# Substitutions in a nanobody against a DUF4440 protein

The target is a DUF4440 domain-containing protein from Microbacterium.

Target sequence: MTNSEGRWTDEDTARAVFEALPEDHPCRAVRQFSNSILAEEDATALAELVTPEVLDDWGDFSSARRYFFDQAFSISTRSLRHREATDVAYVKLVPDDGIYLSEKPRQDMIGWVTLVWRPELGGWKLHCIGQPAPPHLLPRTAVAGEVPMGDNDEEVTLEQA

Starting nanobody, numbered sequentially: QVQLVESGGGLAKPGGSLRLSCVATGTDFYLSYMGWYRQAPGKDRELVAEIDFEGDANYADSVKGRFTISRDDAKNAVYLQMSDLKSEDTAVYYCNIGAGNYKGIFPPAENYWGQGTRVTVSS

Predicted starting complex, target first:
């Protein structure tokens, strides 16, 4: 049970945690993308989950499939929000490869998902995975201040002096 | 255009301390991964420490517990506090900032490097 508990218990636990998030929470959008990749949905289905302005940069999604299939991930259940652009969210992806002894994960193993709230497209859309994108480079259509923040949202914290 | 200026290098004795600074202009600094690398004579450049926009840091095993990376986004600066210096820490230290094109998945990043600051640890 101990060594197999993580796989079975993790999926049941993950589903319950994400289903408790608000329906339009950015972490749910990331989980939907991950689930679509793992269910091997076609590129047309995946294209609906990303910002259309950079669809060509996602290509045929083969790099995304390789990234998600080659590793197990922990998807954060908390989003980071930019205080001056609440229509932008950042969600951390951390490979679950068992090297989290007593230290923080290696930075070269962490992906940040940048999402944009696109109400005209039905919700949060993934823009990129990698380094978090600054808001002025994003295809934003929402009116500032009309995207609420809740219990699972934190402002982006700049390094404290 | 992106410019990085390192400072703070110099001569130290074993067990001593130095503080390196890197000031950046011309980029969206507060969302960037920033790092310190070093290159000893005849060796490849190696990562020493890196810090993300949350302030989470990683270190090479050889410096863990002795070096501390930090950032000050208001000053567009990243620092490396070096303590308990050893002769094997002798190298040119380079500041690095990666600025990606922020599209798709793990897009190629353009890496910016400073000119380097020399650290020499000798008795």
């Amino acid at each position: 049970m101990t060594n197999s508990e993580g796989r079975w218990t993790d999926e049941d636990t993950a589903r319950a945690v994400f289903e408790a998030l608000p329906e339009d929470h950015p972490c749910r959008a990331v989980r939907q993308f991950s689930n679509s990749i793992l269910a091997e949905e076609d590129a047309t289905a995946l294209a609906e989950l990303v910002t259309p302005e950079v669809l060509d940069d996602w290509g045929d999604f083969s790099s995304a499939r390789r990234y998600f299939f080659d590793q197990a991930f922990s998807i954060s259940t908390r989003s980071l929000r930019h205080r001056e652009a609440t229509d932008v969210a950042y969600v951390k992806l951390v490979p679950d490869d068992g090297i989290y002894l007593s230290e923080k994960p290696r930075q070269d193993m962490i992906g940040w998902v940048t999402l944009v709230w696109r109400p005209e497209l039905g919700g949060w859309k993934l823009h990129c995975i990698g380094q978090p994108a600054p808001p002025h480079l994003l295809p934003r259509t929402a009116v500032a201040g009309e995207v609420p923040m809740g219990d699972n949202d934190e402002e982006v914290t700049l390094e404290q002096a | 255009q992106v410019q990085l200026v390192e400072s703070g290098g110099g001569l130290a004795k074993p067990g001593g301390s130095l503080r390196l600074s890197c000031v950046a202009t011309g980029t969206d600094f507060y969302l960037s991964y920033m790092g310190w690398y070093r290159q000893a004579p005849g060796k490849d450049r190696e990562l020493v420490a890196e810090i993300d926009f949350e302030g989470d840091a990683n270190y090479a095993d050889s410096v863990k517990g002795r070096f501390t990376i930090s950032r000050d986004d208001a000053k567009n600066a990243v620092y490396l506090q070096m303590s308990d210096l050893k002769s094997e820490d002798t190298a040119v230290y380079y500041c690095n900032i990666g600025a990606g094109n922020y599209k798709g998945i793990f897009p190629p990043a353009e890496n910016y490097w400073g000119q380097g600051t020399r650290v020499t640890v000798s008795s």

All structures and effects on binding described here come from computation, not from experiment.

## 1. Asp56Leu

What does Asp56Leu do in the binder's CDR2?

Result: Predicted affinity is essentially unchanged, so the starting design remains the reference. Asp56 forms salt bridges with target Lys92 and Lys104, whereas leucine only grazes Lys92. New packing by binder Tyr30 and Tyr33 may compensate.

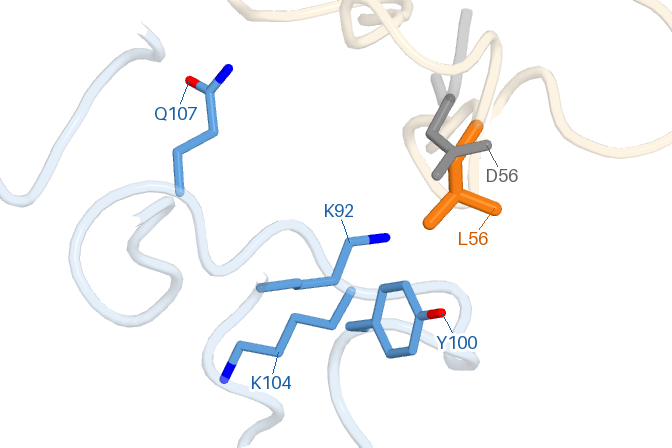
Asp56Leu, old side chain gray and new orange, with target Lys92, Lys104 and Gln107 in blue. Dashes in these pictures mark polar contacts in a single prediction; the text follows the consensus of the predictions, so the two can differ.

## 2. Glu50Ile

How does Glu50Ile fare in the same loop?

Result: It is expected to enhance affinity and becomes the reference. Isoleucine gives up glutamate's hydrogen bond to the target's Gln107 backbone and makes little contact itself. The benefit may come from a shifted pose, in which binder Tyr33 meets target Trp112 and hydrogen-bonds to Ile110 and Gln131.

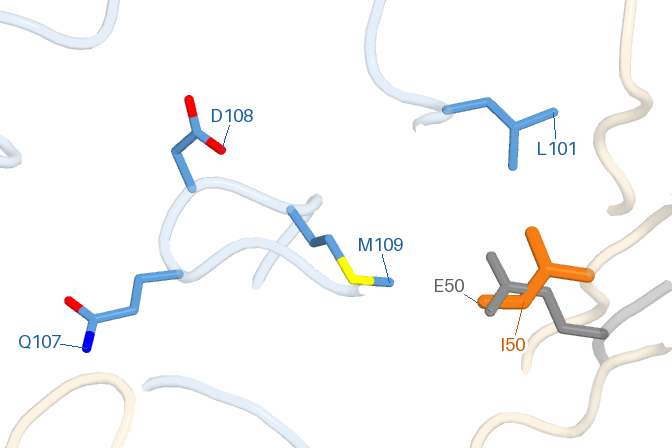
Glu50Ile with target Leu101, Gln107 and Met109.

## 3. Pro108Gln

Does Pro108Gln in CDR3 matter here?

Result: No appreciable change in affinity is expected, and the reference stays. Neither residue touches the target consistently.

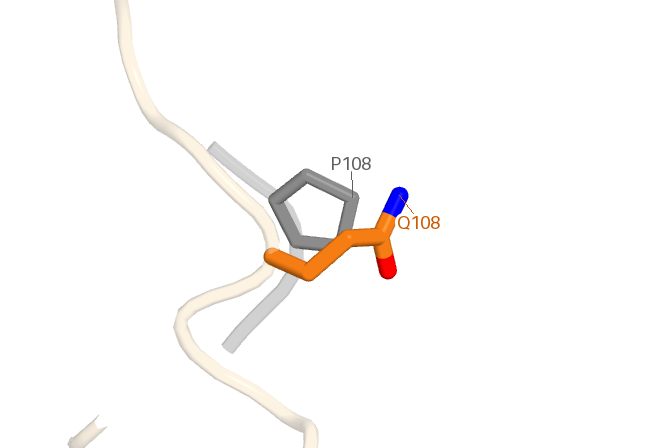
Pro108Gln, with no target residue near enough to draw.

## 4. Asp56Asn and Asn111Asp

What if Asp56Asn and Asn111Asp move a negative charge from CDR2 to CDR3?

Result: The candidate is expected to reduce affinity sharply. Position 56 loses its salt bridge to target Lys92, and position 111 still makes no lasting contact. Since leucine is tolerated at 56, the cause may be the accompanying pose shift, which strips binder Tyr33 of its new contacts.

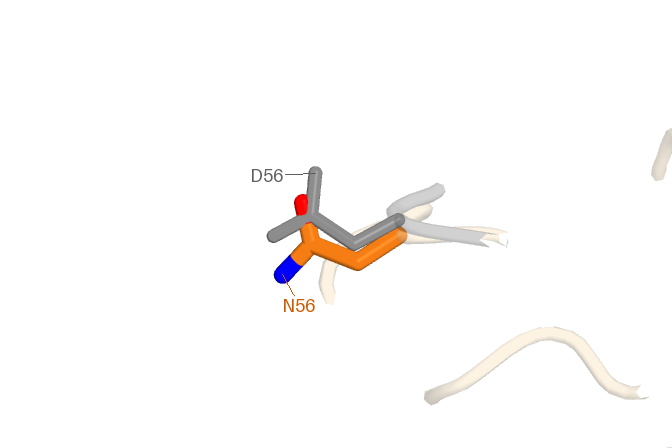
Asp56Asn, the old binder overlaid on the new pose, with no target residue in range.

## 5. Tyr30Thr and Ser32Tyr

What happens when Tyr30Thr and Ser32Tyr relocate a ring within CDR1?

Result: A large drop in affinity is predicted. Thr30 touches target Leu158 and Tyr32 lies against target Gln131, but Tyr30's packing and hydrogen bond with target His82 disappear. The binder also moves, taking its Phe106 off target Tyr67, which may add to the cost.

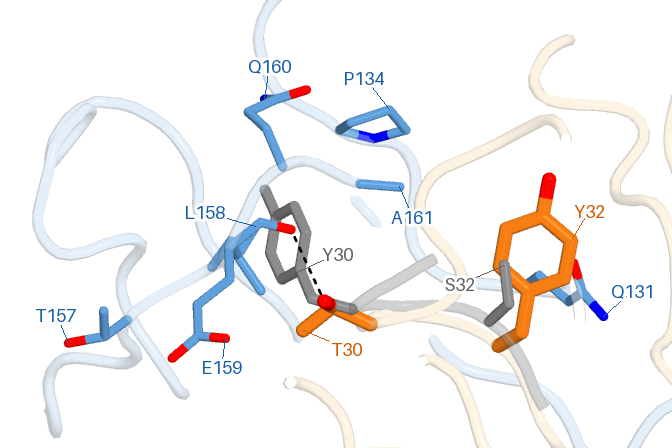
Tyr30Thr and Ser32Tyr with target Gln131, Pro134 and Leu158.

## 6. Tyr59Phe

What comes of removing a CDR2 hydroxyl with Tyr59Phe?

Result: Expected affinity holds level, and the reference keeps tyrosine. This position seems peripheral: Tyr59 merely brushes target Leu101, and phenylalanine finds no steady partner.

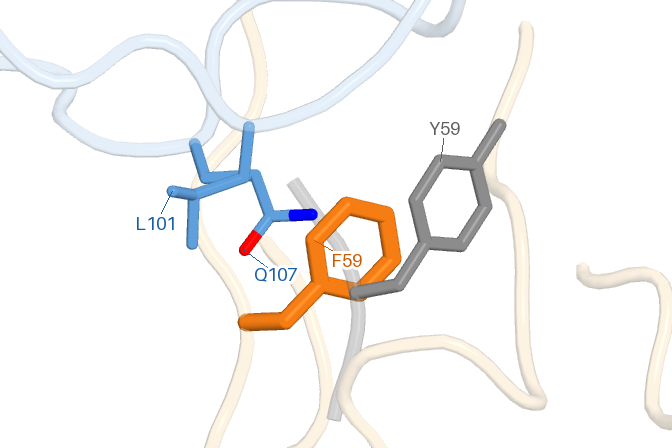
Tyr59Phe with target Leu101 and Gln107.

## 7. Leu31Tyr and Gly104Tyr

How do Leu31Tyr in CDR1 and Gly104Tyr in CDR3 perform?

Result: Together they are expected to reduce affinity. Position 31 trades target Pro132 for His82. Tyr104 reaches target Tyr67 but loses glycine's backbone hydrogen bonds to His127 and Ile129, suggesting that added bulk disturbs pairing with this target strand.

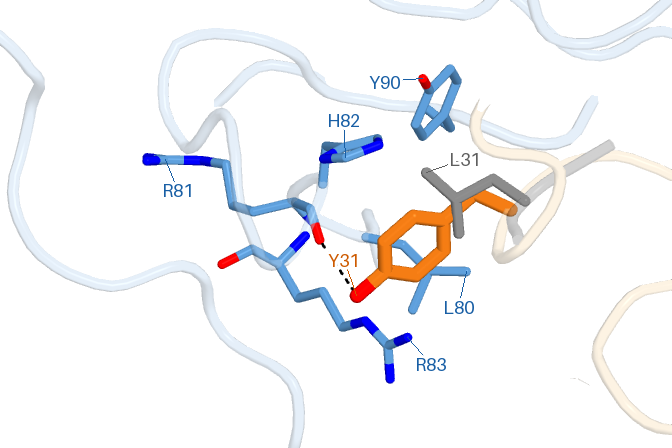
Leu31Tyr, the old binder overlaid on the new pose, with target His82 and Tyr90.

## 8. Asp52Trp and Phe106Ser

What if Asp52Trp adds an aromatic to CDR2 while Phe106Ser removes one from CDR3?

Result: Modelled affinity falls. Trp52 forfeits a salt bridge to target Lys92 and finds no replacement. Ser106 keeps the backbone bond to target Ile129 but loses the ring's packing, including that against Tyr67. Either loss could be responsible.

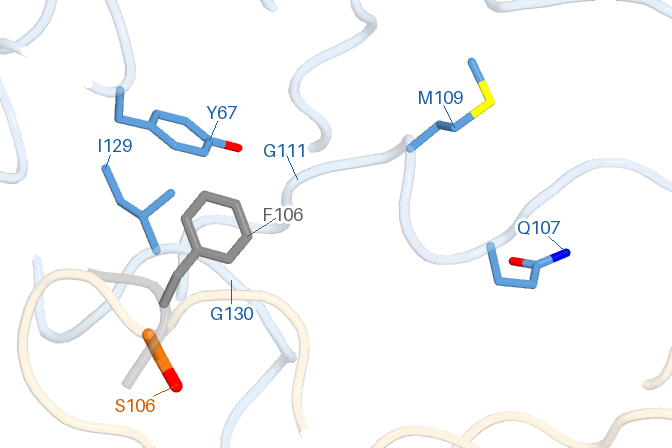
Phe106Ser with target Tyr67, Gly111 and Ile129.

## 9. Ile50Glu and Pro108Gln

What follows from pairing the reversal Ile50Glu with Pro108Gln?

Result: This candidate is expected to enhance affinity greatly and becomes the reference. In a shifted pose, Glu50 regains its bond to the target's Gln107 backbone and, along with binder Leu47, settles against target Arg106, a natural partner for an acid. Gln108 only skims target Gln131.

The substitutions appear interdependent: glutamate trails isoleucine when Pro108 is present, and Gln108 changes little with Ile50. The contacts do not explain this coupling.

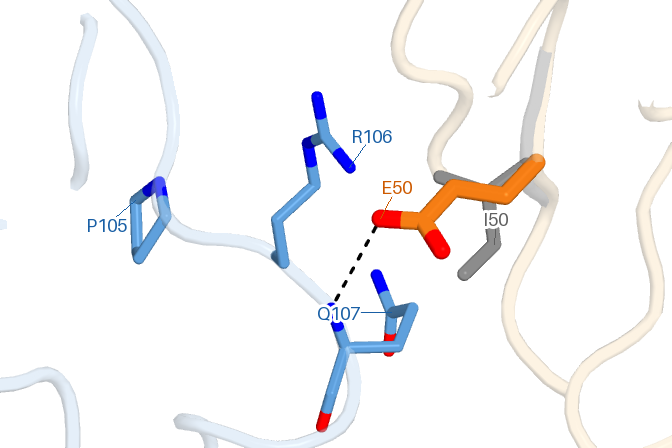
Ile50Glu, the old binder overlaid on the new pose, with target Pro105, Arg106 and Gln107.

## 10. Tyr102Phe and Ile105Leu

How does CDR3 respond to Tyr102Phe and Ile105Leu?

Result: They are expected to reduce affinity substantially. In the reference, Tyr102 covers target Ala133, Pro134 and Leu137, while Ile105 rests on target Val54, Asp57 and Trp58. The candidate cannot be placed reliably on the target, so the structural cause is uncertain.

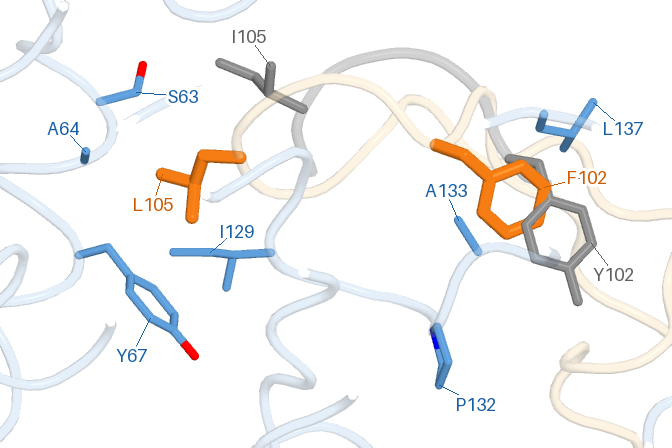
Tyr102Phe and Ile105Leu with target Tyr67, Ile129, Ala133 and Leu137.

## 11. Gly98Arg and Gln108Leu

What about Gly98Arg with Gln108Leu, also in CDR3?

Result: Much weaker binding is predicted. Both positions touch the target only lightly, before and after. The harm may be indirect, as binder Leu47 and Glu50 lose their packing against target Arg106, and binder Asp52 its salt bridge to target Lys92.

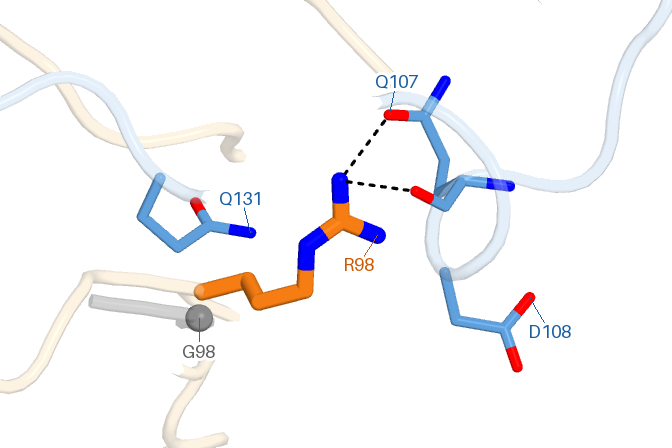
Gly98Arg with target Gln107, Asp108 and Gln131.

## 12. Tyr30Trp and Glu54Asp

What do a larger CDR1 ring, Tyr30Trp, and a shorter CDR2 acid, Glu54Asp, bring?

Result: The pair is expected to enhance affinity and gives the new reference. Tyr30 lies against target His82 and Arg83; tryptophan keeps His82 and spreads over Pro134, Pro135, Val156 and Leu158, a nonpolar patch that plausibly suits its broad ring. Asp54 retains the salt bridge to target Lys92 and exchanges Leu80 for Trp112. Neither substitution is tested alone.

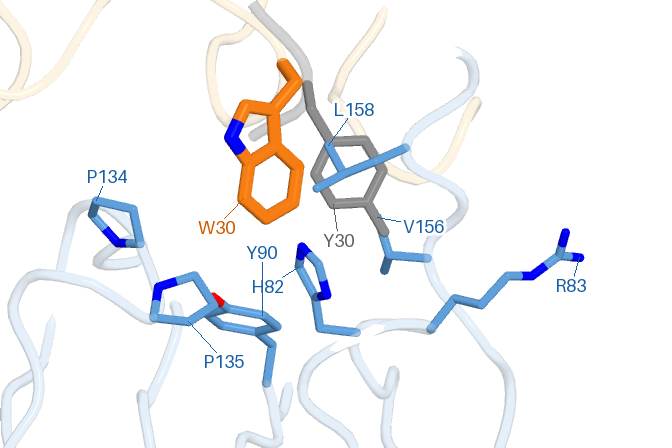
Tyr30Trp with target His82, Pro134, Pro135, Val156 and Leu158.

## 13. Asp52Phe and Asp56Ser

What if Asp52Phe and Asp56Ser remove two CDR2 charges?

Result: Computed affinity drops steeply. Phe52 still touches target Gln107 but cannot keep the hydrogen bond to Trp112. Ser56 loses the salt bridges to target Lys92 and Lys104. The pose shifts, suggesting that these acids jointly help position the loop.

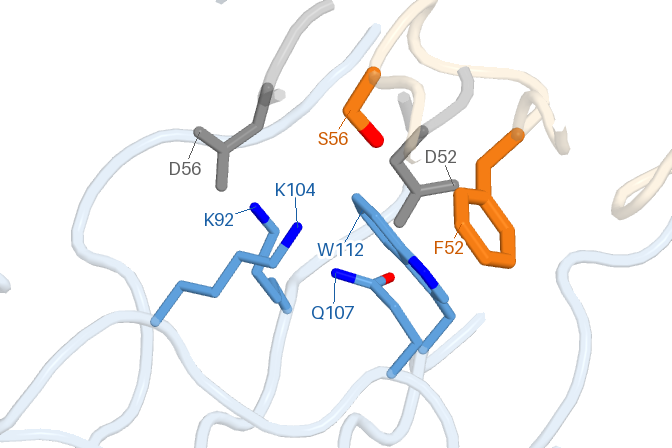
Asp52Phe and Asp56Ser with target Lys92, Lys104, Gln107 and Trp112.

## 14. Tyr33Phe and Phe53Trp

How do the aromatic exchanges Tyr33Phe in CDR1 and Phe53Trp in CDR2 turn out?

Result: They are expected to reduce affinity markedly. Phe33 keeps target Gln107 but loses Asp108. Trp53 retains target Leu80 and Trp112 while losing Tyr90, Pro132 and Val156, so the larger ring may fit this hydrophobic site poorly.

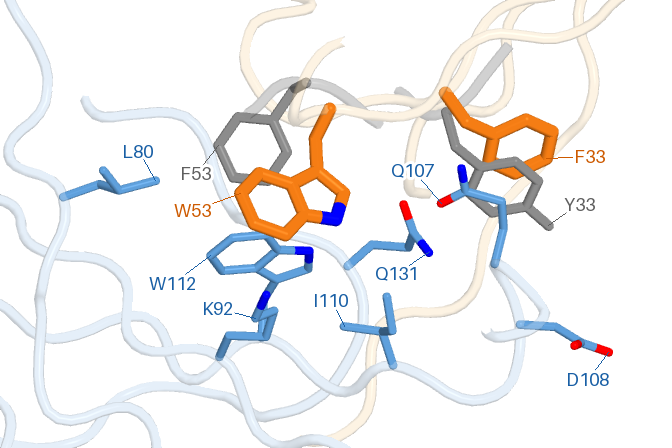
Tyr33Phe and Phe53Trp with target Leu80, Gln107, Asp108 and Trp112.

## 15. Ser32Val and Phe106Tyr

What is the effect of Ser32Val in CDR1 with Phe106Tyr in CDR3?

Result: A large loss of affinity is expected. Position 32 has no steady contact either way. Phe106 nestles against target Trp58, Ser63, Tyr67 and Ile129, whereas tyrosine makes only a backbone bond to Ile129. A hydroxyl may be unwelcome on this largely nonpolar surface, though valine could contribute.

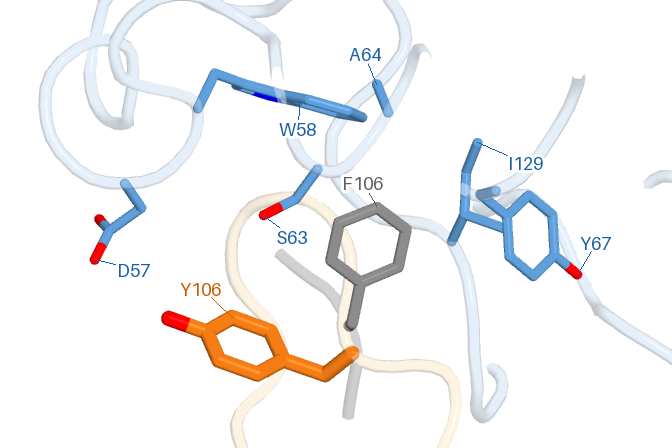
Phe106Tyr with target Trp58, Ser63, Tyr67 and Ile129.

## 16. Asp54Glu and Asp56Glu

What happens when Asp54Glu and Asp56Glu lengthen two CDR2 acids?

Result: The candidate is expected to reduce affinity severely. Glu54 still pairs with target Lys92, but Glu56 keeps only target Lys104, losing Lys92 and the backbone bond to Gln107. Binder Tyr37 and Glu50 also lose contacts with target Arg106. With charge unchanged, geometry is the likely cause.

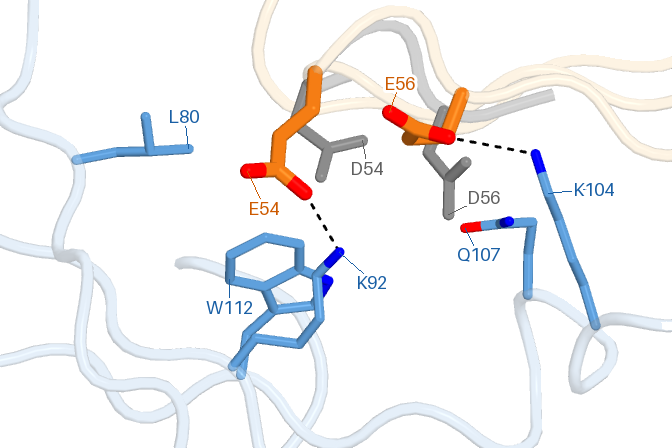
Asp54Glu and Asp56Glu with target Lys92, Lys104 and Gln107.

## 17. Pro107Tyr

How does Pro107Tyr fare in CDR3?

Result: Predicted affinity is far lower. Tyrosine keeps proline's contacts with target Cys128 and Gln131 and adds Ala133 and a backbone bond to Ile129, so local contacts do not explain the decline. Proline's rigidity may matter, since binder Phe106 now leaves target Trp58 for Ala64.

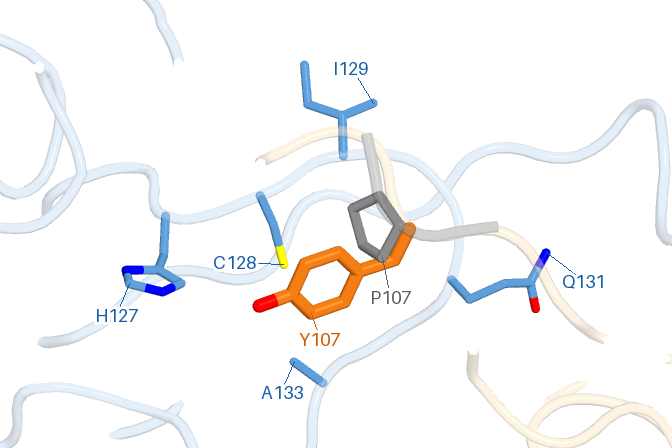
Pro107Tyr with target Cys128, Ile129, Gln131 and Ala133.

## 18. Tyr102His and Phe106His

What do Tyr102His and Phe106His do to CDR3?

Result: They are expected to reduce affinity strongly. His102 keeps tyrosine's packing and adds hydrogen bonds to target His127 and Pro132. His106 makes only a backbone bond to target Ile129, and the loss of phenylalanine's hydrophobic packing may outweigh those gains.

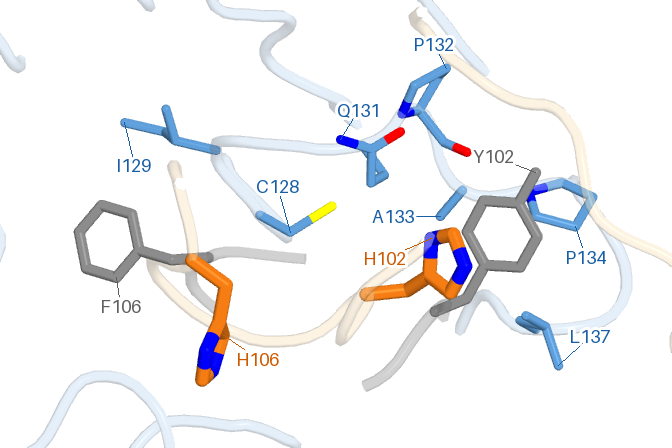
Tyr102His and Phe106His with target Ile129, Pro132, Pro134 and Leu137.

## What this target wants from a binder

Candidate 12 is the best design, with far higher predicted affinity than the start. It carries Tyr30Trp, Glu54Asp and Pro108Gln.

Final sequence: QVQLVESGGGLAKPGGSLRLSCVATGTDFWLSYMGWYRQAPGKDRELVAEIDFDGDANYADSVKGRFTISRDDAKNAVYLQMSDLKSEDTAVYYCNIGAGNYKGIFPQAENYWGQGTRVTVSS

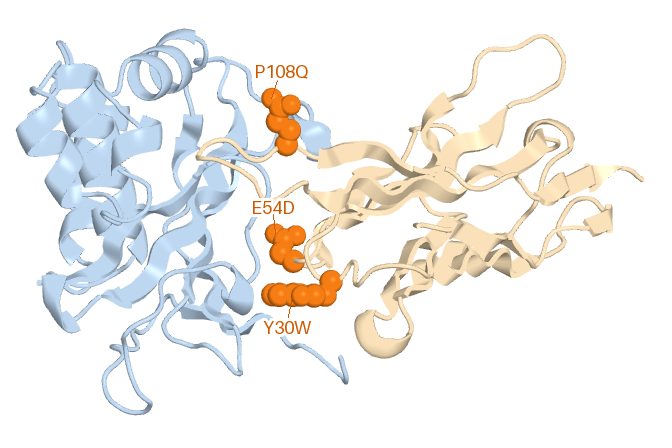
The final complex, target pale blue and binder pale orange, with side chains that differ from the start as orange spheres.

The predictions favor closely fitted hydrophobic side chains: Trp30 on the target patch around Pro135 and Val156, Phe53 against target Leu80, Tyr90 and Trp112, and Phe106 against target Trp58 and Tyr67. They also favor keeping Tyr102, Gly104, Ile105 and Pro107 in CDR3, whose backbone pairs with target Ile129 and Gln131.

Facing the target's basic residues, they favor acids: Glu50 at Arg106, provided the binder also has Gln108, and short aspartates at 54 and 56 near Lys92 and Lys104. Binder Tyr33 and Asp52 add packing on target Gln107.

They disfavor more polar residues at binder position 106, tyrosine at 107, and removing or lengthening CDR2 acids in pairs. Most of these preferences come from double substitutions, so each position's share remains an inference.